# Nanobody mutations against a Sphingomonas MPN domain-containing protein

Target, an MPN domain-containing protein from Sphingomonas: MIDPLMIGLFAPISRAATEVAAFAYLDAGGRLLALRHVPSGEALRVEVPIRTIAGDALAFGADLVVMAHNHPSGDAEPSRDDLMATRRIATALEALGIRLVDHLVLAGDAVTSLRARGLI

Starting nanobody, numbered sequentially along the chain: QVQLQESGGGLVQAGGSLRLSCAASGSISDNDILGWYRQAPGKQRELVAAIYPFGVTTYANSVKGRFTISRDNAANTVYLQMNSLKPEDTAVYYCNVREFRLGRPNEDYWGQGTQVTVSS

Here is the predicted structure of the unmutated complex.
Amino acid sequence: MIDPLMIGLFAPISRAATEVAAFAYLDAGGRLLALRHVPSGEALRVEVPIRTIAGDALAFGADLVVMAHNHPSGDAEPSRDDLMATRRIATALEALGIRLVDHLVLAGDAVTSLRARGLI
Amino acid sequence: QVQLQESGGGLVQAGGSLRLSCAASGSISDNDILGWYRQAPGKQRELVAAIYPFGVTTYANSVKGRFTISRDNAANTVYLQMNSLKPEDTAVYYCNVREFRLGRPNEDYWGQGTQVTVSS
Repeated sequence: MIDPLMIGLFAPISRAATEVAAFAYLDAGGRLLALRHVPSGEALRVEVPIRTIAGDALAFGADLVVMAHNHPSGDAEPSRDDLMATRRIATALEALGIRLVDHLVLAGDAVTSLRARGLI
Repeated sequence: QVQLQESGGGLVQAGGSLRLSCAASGSISDNDILGWYRQAPGKQRELVAAIYPFGVTTYANSVKGRFTISRDNAANTVYLQMNSLKPEDTAVYYCNVREFRLGRPNEDYWGQGTQVTVSS
């Protein structure tokens, strides 16, 4: 089930001309601590800056993370690279006691939740 | 507890402008979502515009480019600037404050509404 709060929060990246990833950092009660944007190629490739994501999560005191990125193509289907990067990020955060709650793929008005699809 | 009072509605000719104000009494958190909704007779209440935490704004497609939501923290007031008004914008406009909280019920507060009527 895709959370409407997250869709609204990430709406600005859904129509970006290039791929952008965004990370919402939340406390254990689900309150928003910070929102960060990165170029998606840096966040969702083999050279994913896990140190940056994990470092930010620790610095903000996050217990929960929700991530999103857009597909300018208009196709909200996650790529193989998206899936691999998501698993690596989730594994790194879990090792620190932080949960990656979901990864949303945004393409115009279309949204795919990796959690809802059973992919994380 | 937050109490909300809308003002600034009225009768205006098509193509005209109105500025709605929503004065809040009580605390509004930086983690609250501030929004304007509208309801025309016989229709469901719909989102017009919202300000999410960290200044993220969203708009209904029908009002993009014509309406602007803004916030004055010192005055504890939310505004909706409505330009290029059309008869289909006729509705009662409601101010809303909603807690941003993932994974828990969101408490929200509504104003009593202000009528906007756009004549052709």

All structures here are computer models, and every effect on binding is predicted from them rather than measured.

## The surface around target L9 and L32

In the starting binder, our first template, Y52 in CDR2 rests on target G8 and L9, while F100 in CDR3 covers target L5, M6, L9 and L32. What happens with Y52S and F100M?

Prediction: The mutant ranks far lower, and the template stays. It has no dependable modelled pose. Removing both rings probably leaves this hydrophobic surface poorly covered, though either mutation could be responsible.

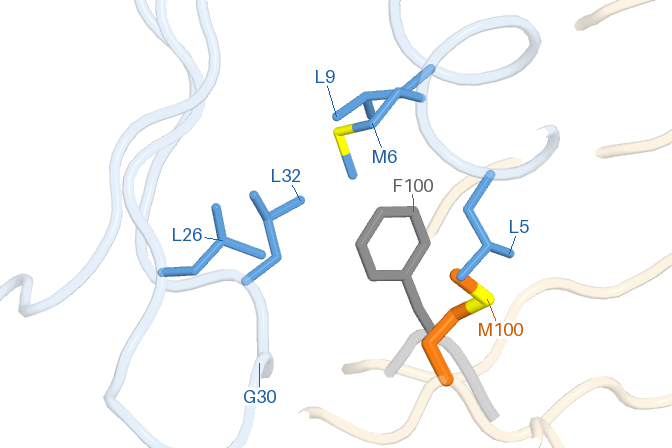
F100M, superimposed on the template's pose near target L5, M6, L9 and L32, with the old side chain gray, the new one orange and target residues blue. These views use one predicted model apiece and draw its polar contacts as dashes; the description keeps to bonds found in a majority of the models.

Binder F54, also in CDR2, lies against target L32, L33 and A34. What if F54L is combined with Y52F, over target G8 and L9?

Prediction: Predicted affinity increases, and this mutant becomes the template. F52 keeps the tyrosine's partners, while L54 trades target L33 for L35. Binder N31 loses its hydrogen bond to the target L32 backbone and leans on target R31, and binder P53 leaves L32. Dropping the hydroxyl may suit the nonpolar surface, or leucine may fit better, but their effects cannot be separated.

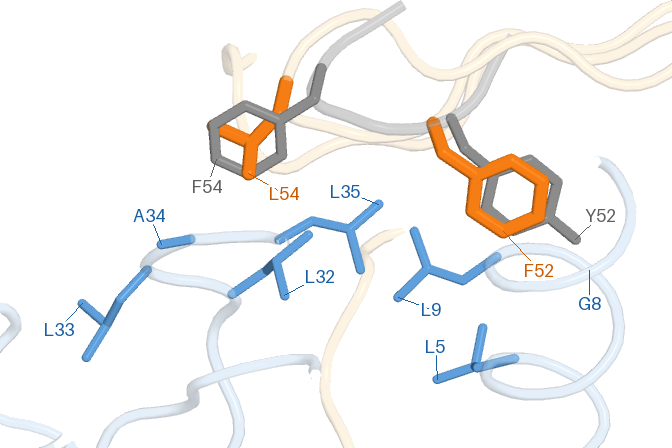
Y52F and F54L, with target G8, L9 and L32 to L35.

Binder I33 in CDR1 only grazes target L5. Binder L102 in CDR3 touches target D3, M6, L26 and G30, and forms a backbone-to-backbone hydrogen bond with G30. How do I33V and L102I fare?

Prediction: The mutant is predicted to bind better and is carried forward. V33 remains peripheral. I102 keeps the hydrogen bond and packs against target L5, M6 and L26, a more uniformly hydrophobic set that may explain the gain. Binder P53 regains target L32, while binder V56 and F100 lose target P12 and M6, respectively.

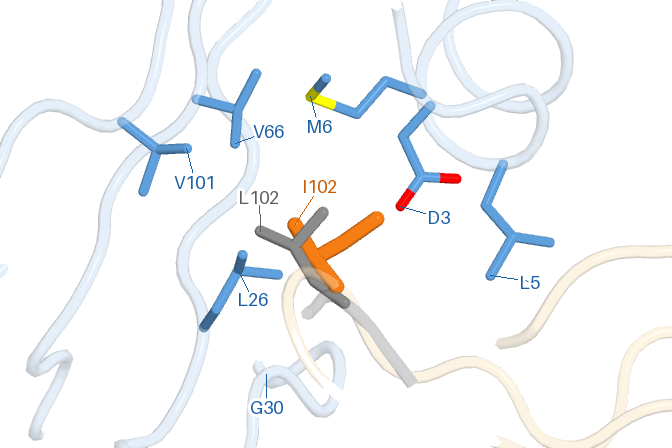
L102I among target D3, L5, M6, L26 and G30.

Binder T57 in CDR2 brushes target P12, and binder F100 now sits on target L5, L9 and L32. What do T57W and F100L do?

Prediction: Predicted affinity decreases sharply, so neither is kept. W57 gains no real contact, L100 falls short of target L9, and binder P53 slips off L32. Leucine may be too small to span the surface that phenylalanine covers, although the bulky tryptophan could also contribute.

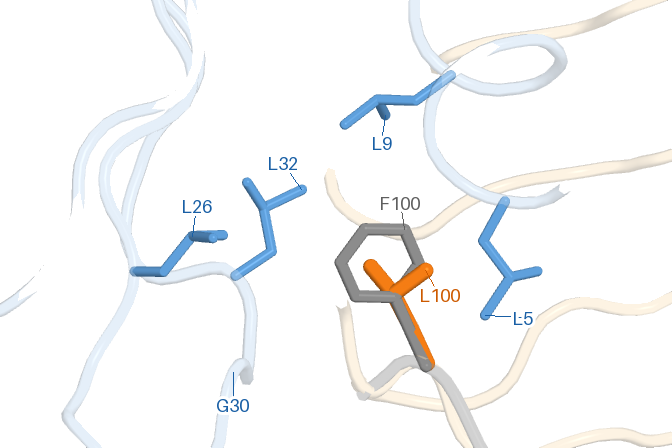
F100L beside target L5, L9 and L32.

## The CDR2 flank and the CDR3 loop

Binder T58 hydrogen-bonds to the backbone of target G8. Binder R101 does the same with target G29 and lies against the like-charged target R31. What follows from T58D and R101H?

Prediction: This mutant is predicted to bind much worse and is dropped. D58 loses the G8 bond, whereas H101 keeps the G29 bond but leaves R31. Binder N61 loses a hydrogen bond to target R15, and binder I102 loses target L5 and its G30 bond, though F100 regains target M6. Aspartate probably cannot donate the hydrogen bond that threonine supplies.

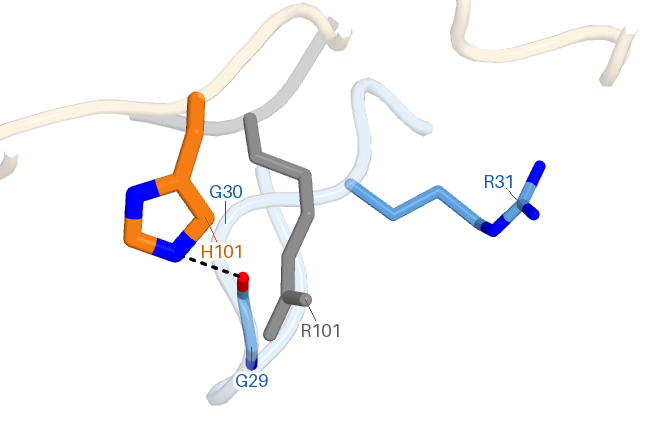
R101H next to target G29, G30 and R31.

Binder F52 contacts target L5, G8 and L9, and binder F100 shares L5 and L9. What if each gains a hydroxyl, through F52Y and F100Y?

Prediction: The pair is predicted to be very harmful, leaving the template unchanged. The model finds no convincing binding position. Since the starting binder accommodates Y52, suspicion falls more on Y100, whose hydroxyl may be unwelcome among the target's leucines.

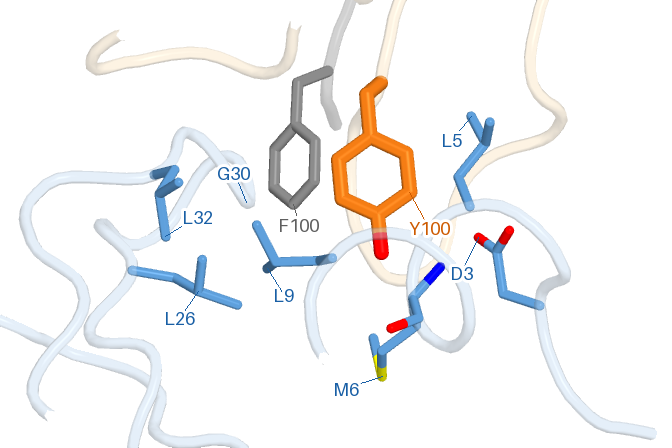
F100Y near target L5, M6, L9, L26 and L32.

Binder R98 in CDR3 leans on target L5, while binder R101 meets target G29 and R31. What is the effect of R98K with R101L?

Prediction: Together they are predicted to be harmless, but with no clear gain the template stays. K98 still reaches L5, plausibly through its similarly long, flexible chain. L101 touches R31 and gives up the G29 bond. Relief from charge repulsion may offset that loss.

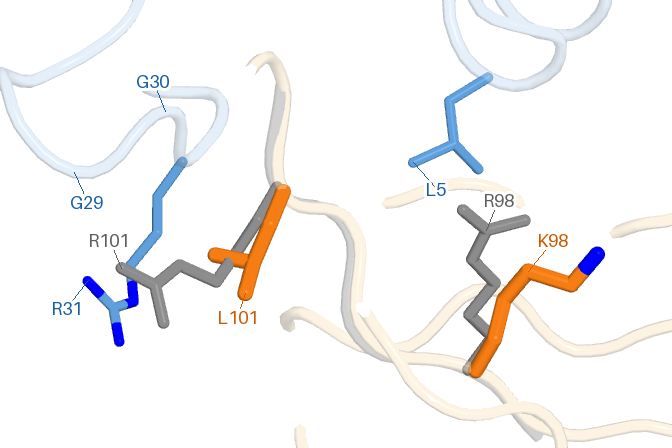
R98K and R101L, with target L5 and G29 to R31.

How does the binder respond to T58N, at the hydrogen bond to target G8, together with R98F, beside target L5?

Prediction: It ranks far lower, and both mutations are discarded. No reliable pose emerges, so the contacts offer no explanation. Asparagine may lack threonine's bonding geometry, or a rigid ring may fit badly at 98.

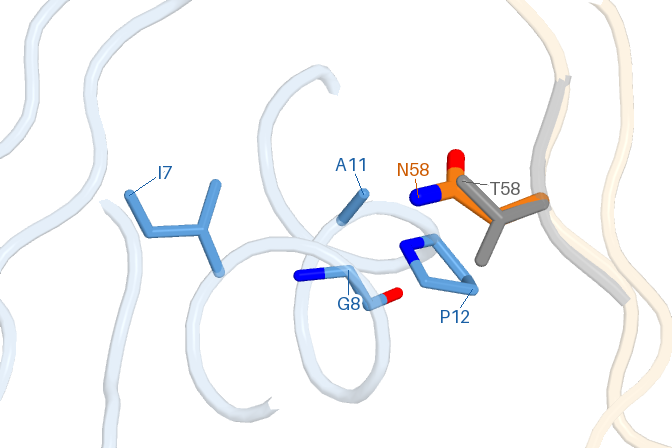
T58N, superimposed on the template's pose near target I7, G8, A11 and P12.

Binder N31 in CDR1 touches target R31, and binder R98 touches target L5. What comes of N31W and R98Y?

Prediction: Predicted affinity decreases steeply, and the template is retained. The mutant's placement is too uncertain to assign contacts. A ring at 98 is again a possible cause, but W31 could also crowd the interface.

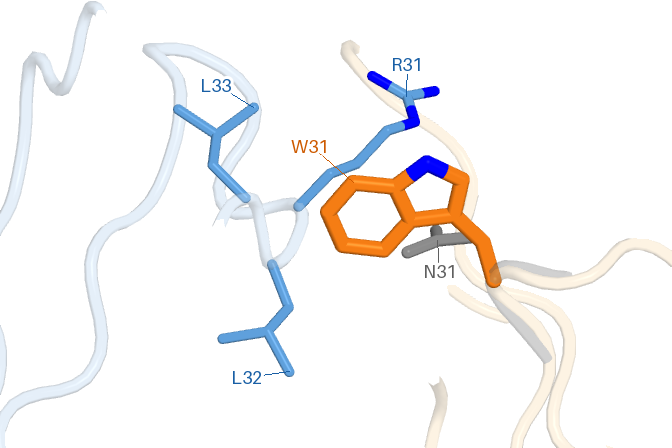
N31W, superimposed on the template's pose beside target R31, L32 and L33.

Binder T58 bonds to target G8, and binder I102 nestles against target L5, M6 and L26. Where do T58I and I102V leave the design?

Prediction: The mutant is predicted to bind far worse and is set aside. I58 touches target G8 and P12 but has no hydroxyl for the bond. The shorter V102 keeps its G30 bond yet loses L5. Binder N61 also loses its bond to target R15, binder K64 moves away from that like charge, and F100 picks up target M6. Lost bonding and thinner packing could both matter.

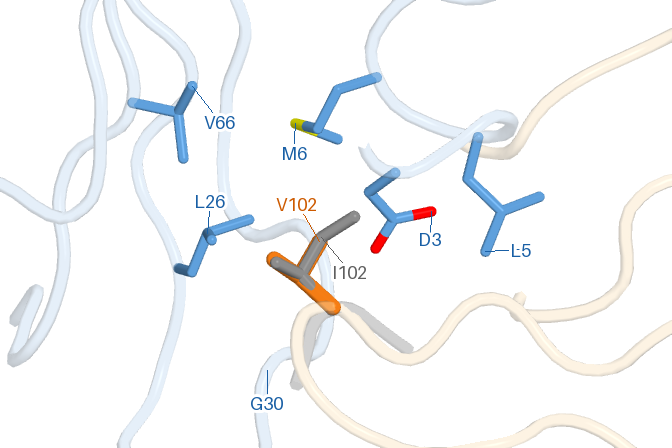
I102V with target L5, M6, L26 and G30.

## The rim and the target's L5 to P12 stretch

Binder T57 and G103 make only glancing contact with target P12 and D3, respectively. What happens with T57M and G103K?

Prediction: The mutant ranks much lower and is not adopted. M57 stays marginal, while K103 reaches target L64 and approaches the positive target R99. Binder I102 loses target L5 and its G30 bond, despite added packing from binder V56 and F100. Replacing the flexible glycine may distort CDR3, and charge repulsion could add to the cost.

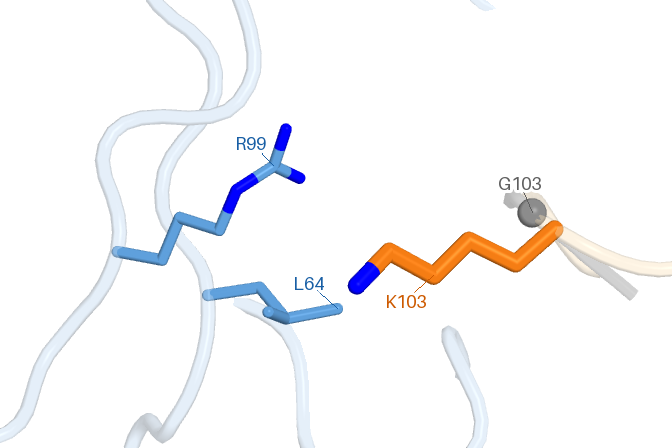
G103K near target L64 and R99.

Binder F52 covers target L5, G8 and L9, while binder R104 skims target A28 and G29. How do F52Q and R104N compare with the template?

Prediction: They are predicted to be strongly harmful together, so the template stands. N104 gains a hydrogen bond to the G29 backbone, but Q52 hardly meets its partners, and binder N61 loses its bond to target R15. A polar amide is probably a poor substitute for the ring on this nonpolar surface.

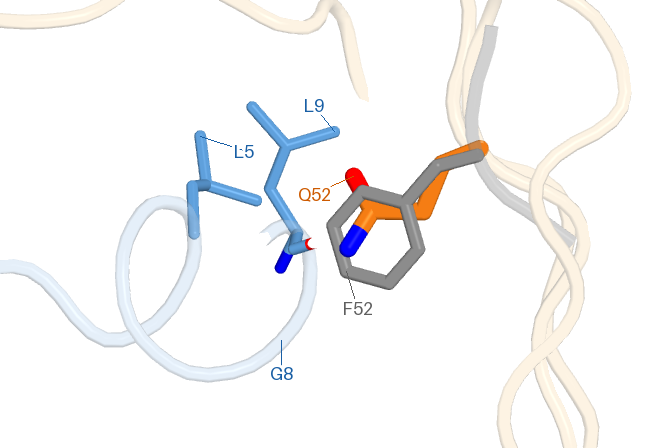
F52Q over target L5, G8 and L9.

Binder F52 and R98 both contact target L5, with F52 extending to G8 and L9. What results from F52M and R98H?

Prediction: A large decrease in predicted affinity keeps the template in place. Both new side chains touch the same target residues as before, so contacts alone do not explain this. Methionine may lack the ring's flat fit, or histidine may be another ill-suited ring at 98.

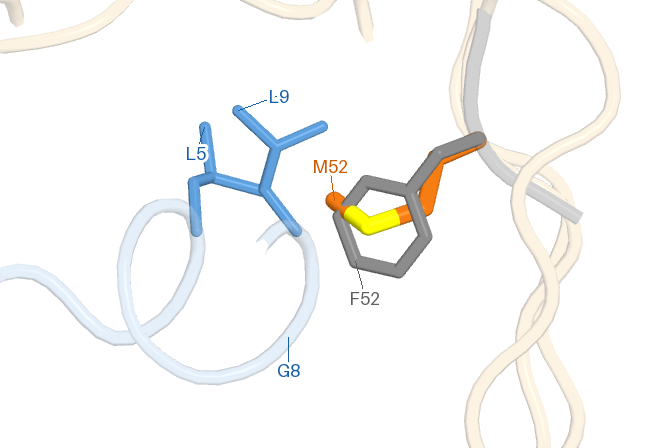
F52M against target L5, G8 and L9.

Binder V56 in CDR2 rests on target L9. What if V56E accompanies R98Y, next to target L5?

Prediction: The mutant is predicted to bind much worse and goes no further. Modelling gives no trustworthy arrangement of the two proteins. A charge against leucine is likely costly, but R98Y appears in an earlier low-ranking mutant too, so glutamate cannot take sole blame.

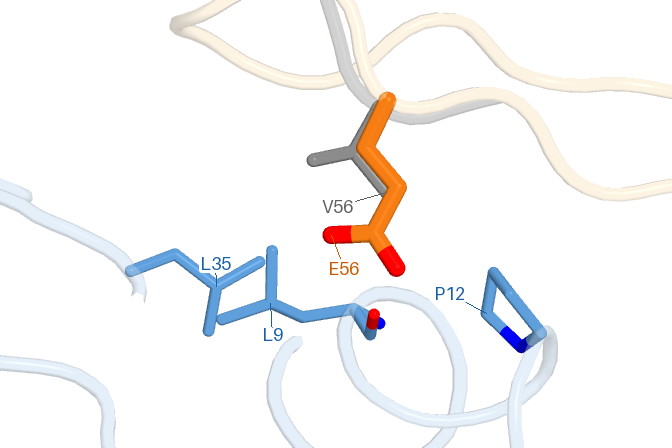
V56E, superimposed on the template's pose near target L9, P12 and L35.

Binder T57 scarcely reaches target P12, and binder E107 in CDR3 has no lasting target contact. What do T57V and E107Y bring?

Prediction: The pair is predicted to be helpful, and the mutant becomes the template. Neither residue gains a contact, although binder K64 no longer sits near the like-charged target R15. The direct contacts leave the gain unexplained, and an effect on the binder's own loop shapes is only a possibility.

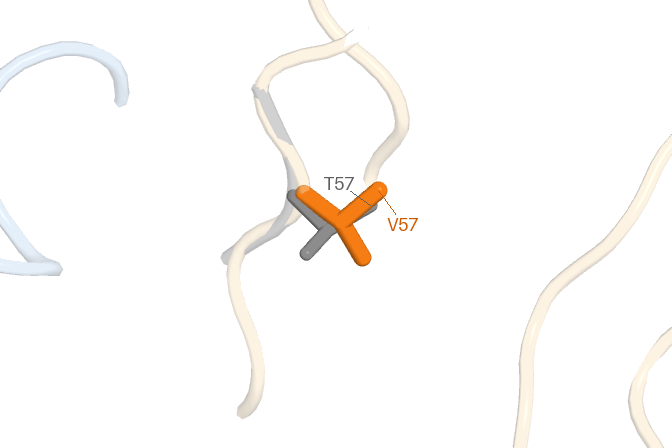
T57V, with no target residue close enough to be drawn.

Binder V56 lies on target L9, and binder G103 just brushes target D3. How do V56T and G103Y fare?

Prediction: This mutant ranks far lower, and the template is unchanged. T56 contacts target L9 and P12, while Y103 adds a backbone hydrogen bond to target D3 and touches target V101. These additions may be outweighed by a hydroxyl on a hydrophobic surface, or by the loss of glycine's flexibility.

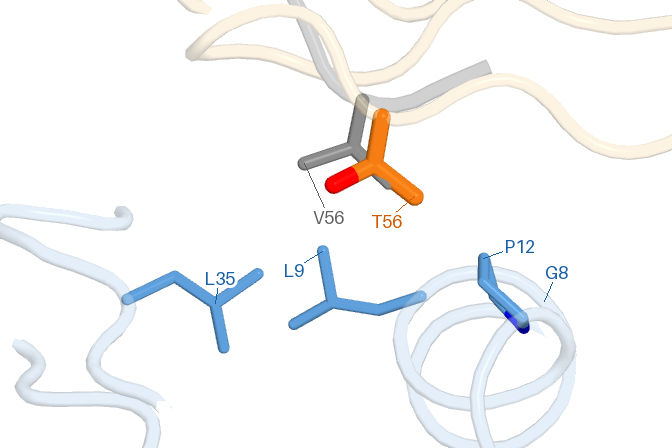
V56T beside target G8, L9, P12 and L35.

## The complete interface

The best design carries I33V, Y52F, F54L, T57V, L102I and E107Y. It is predicted to bind far better than the starting nanobody, with a confidently modelled interface.

Final nanobody: QVQLQESGGGLVQAGGSLRLSCAASGSISDNDVLGWYRQAPGKQRELVAAIFPLGVVTYANSVKGRFTISRDNAANTVYLQMNSLKPEDTAVYYCNVREFRIGRPNYDYWGQGTQVTVSS

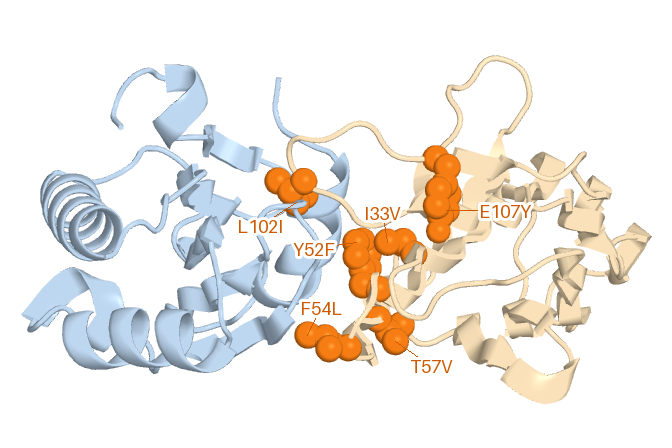
The whole final complex, with the target pale blue, the binder pale orange and side chains that differ from the start as orange spheres.

The predictions favor close hydrophobic coverage of target L5, M6, L9, L26, L32 and A34. In the binder, that means phenylalanine at 52 and 100, valine at 56, and aliphatic side chains such as L54 and I102. Because every mutant changes two positions, these individual preferences remain inferences.

Around that core, the models favor keeping binder T58 bonded to the target G8 backbone and the binder I102 backbone bonded to target G30. In the final model, binder N61 also bonds to target R15, binder R104 bonds to the target A28 backbone, and binder E99 forms a salt bridge with target R31. A long, flexible arginine or lysine suits binder position 98, position 101 tolerates leucine alongside K98, and small side chains appear preferable at 57.

The predictions argue against shrinking the binder's core rings, placing polar groups at 56 or 100, putting a ring at 98, and replacing T58 or G103. Extra contacts at the rim do not by themselves raise predicted affinity.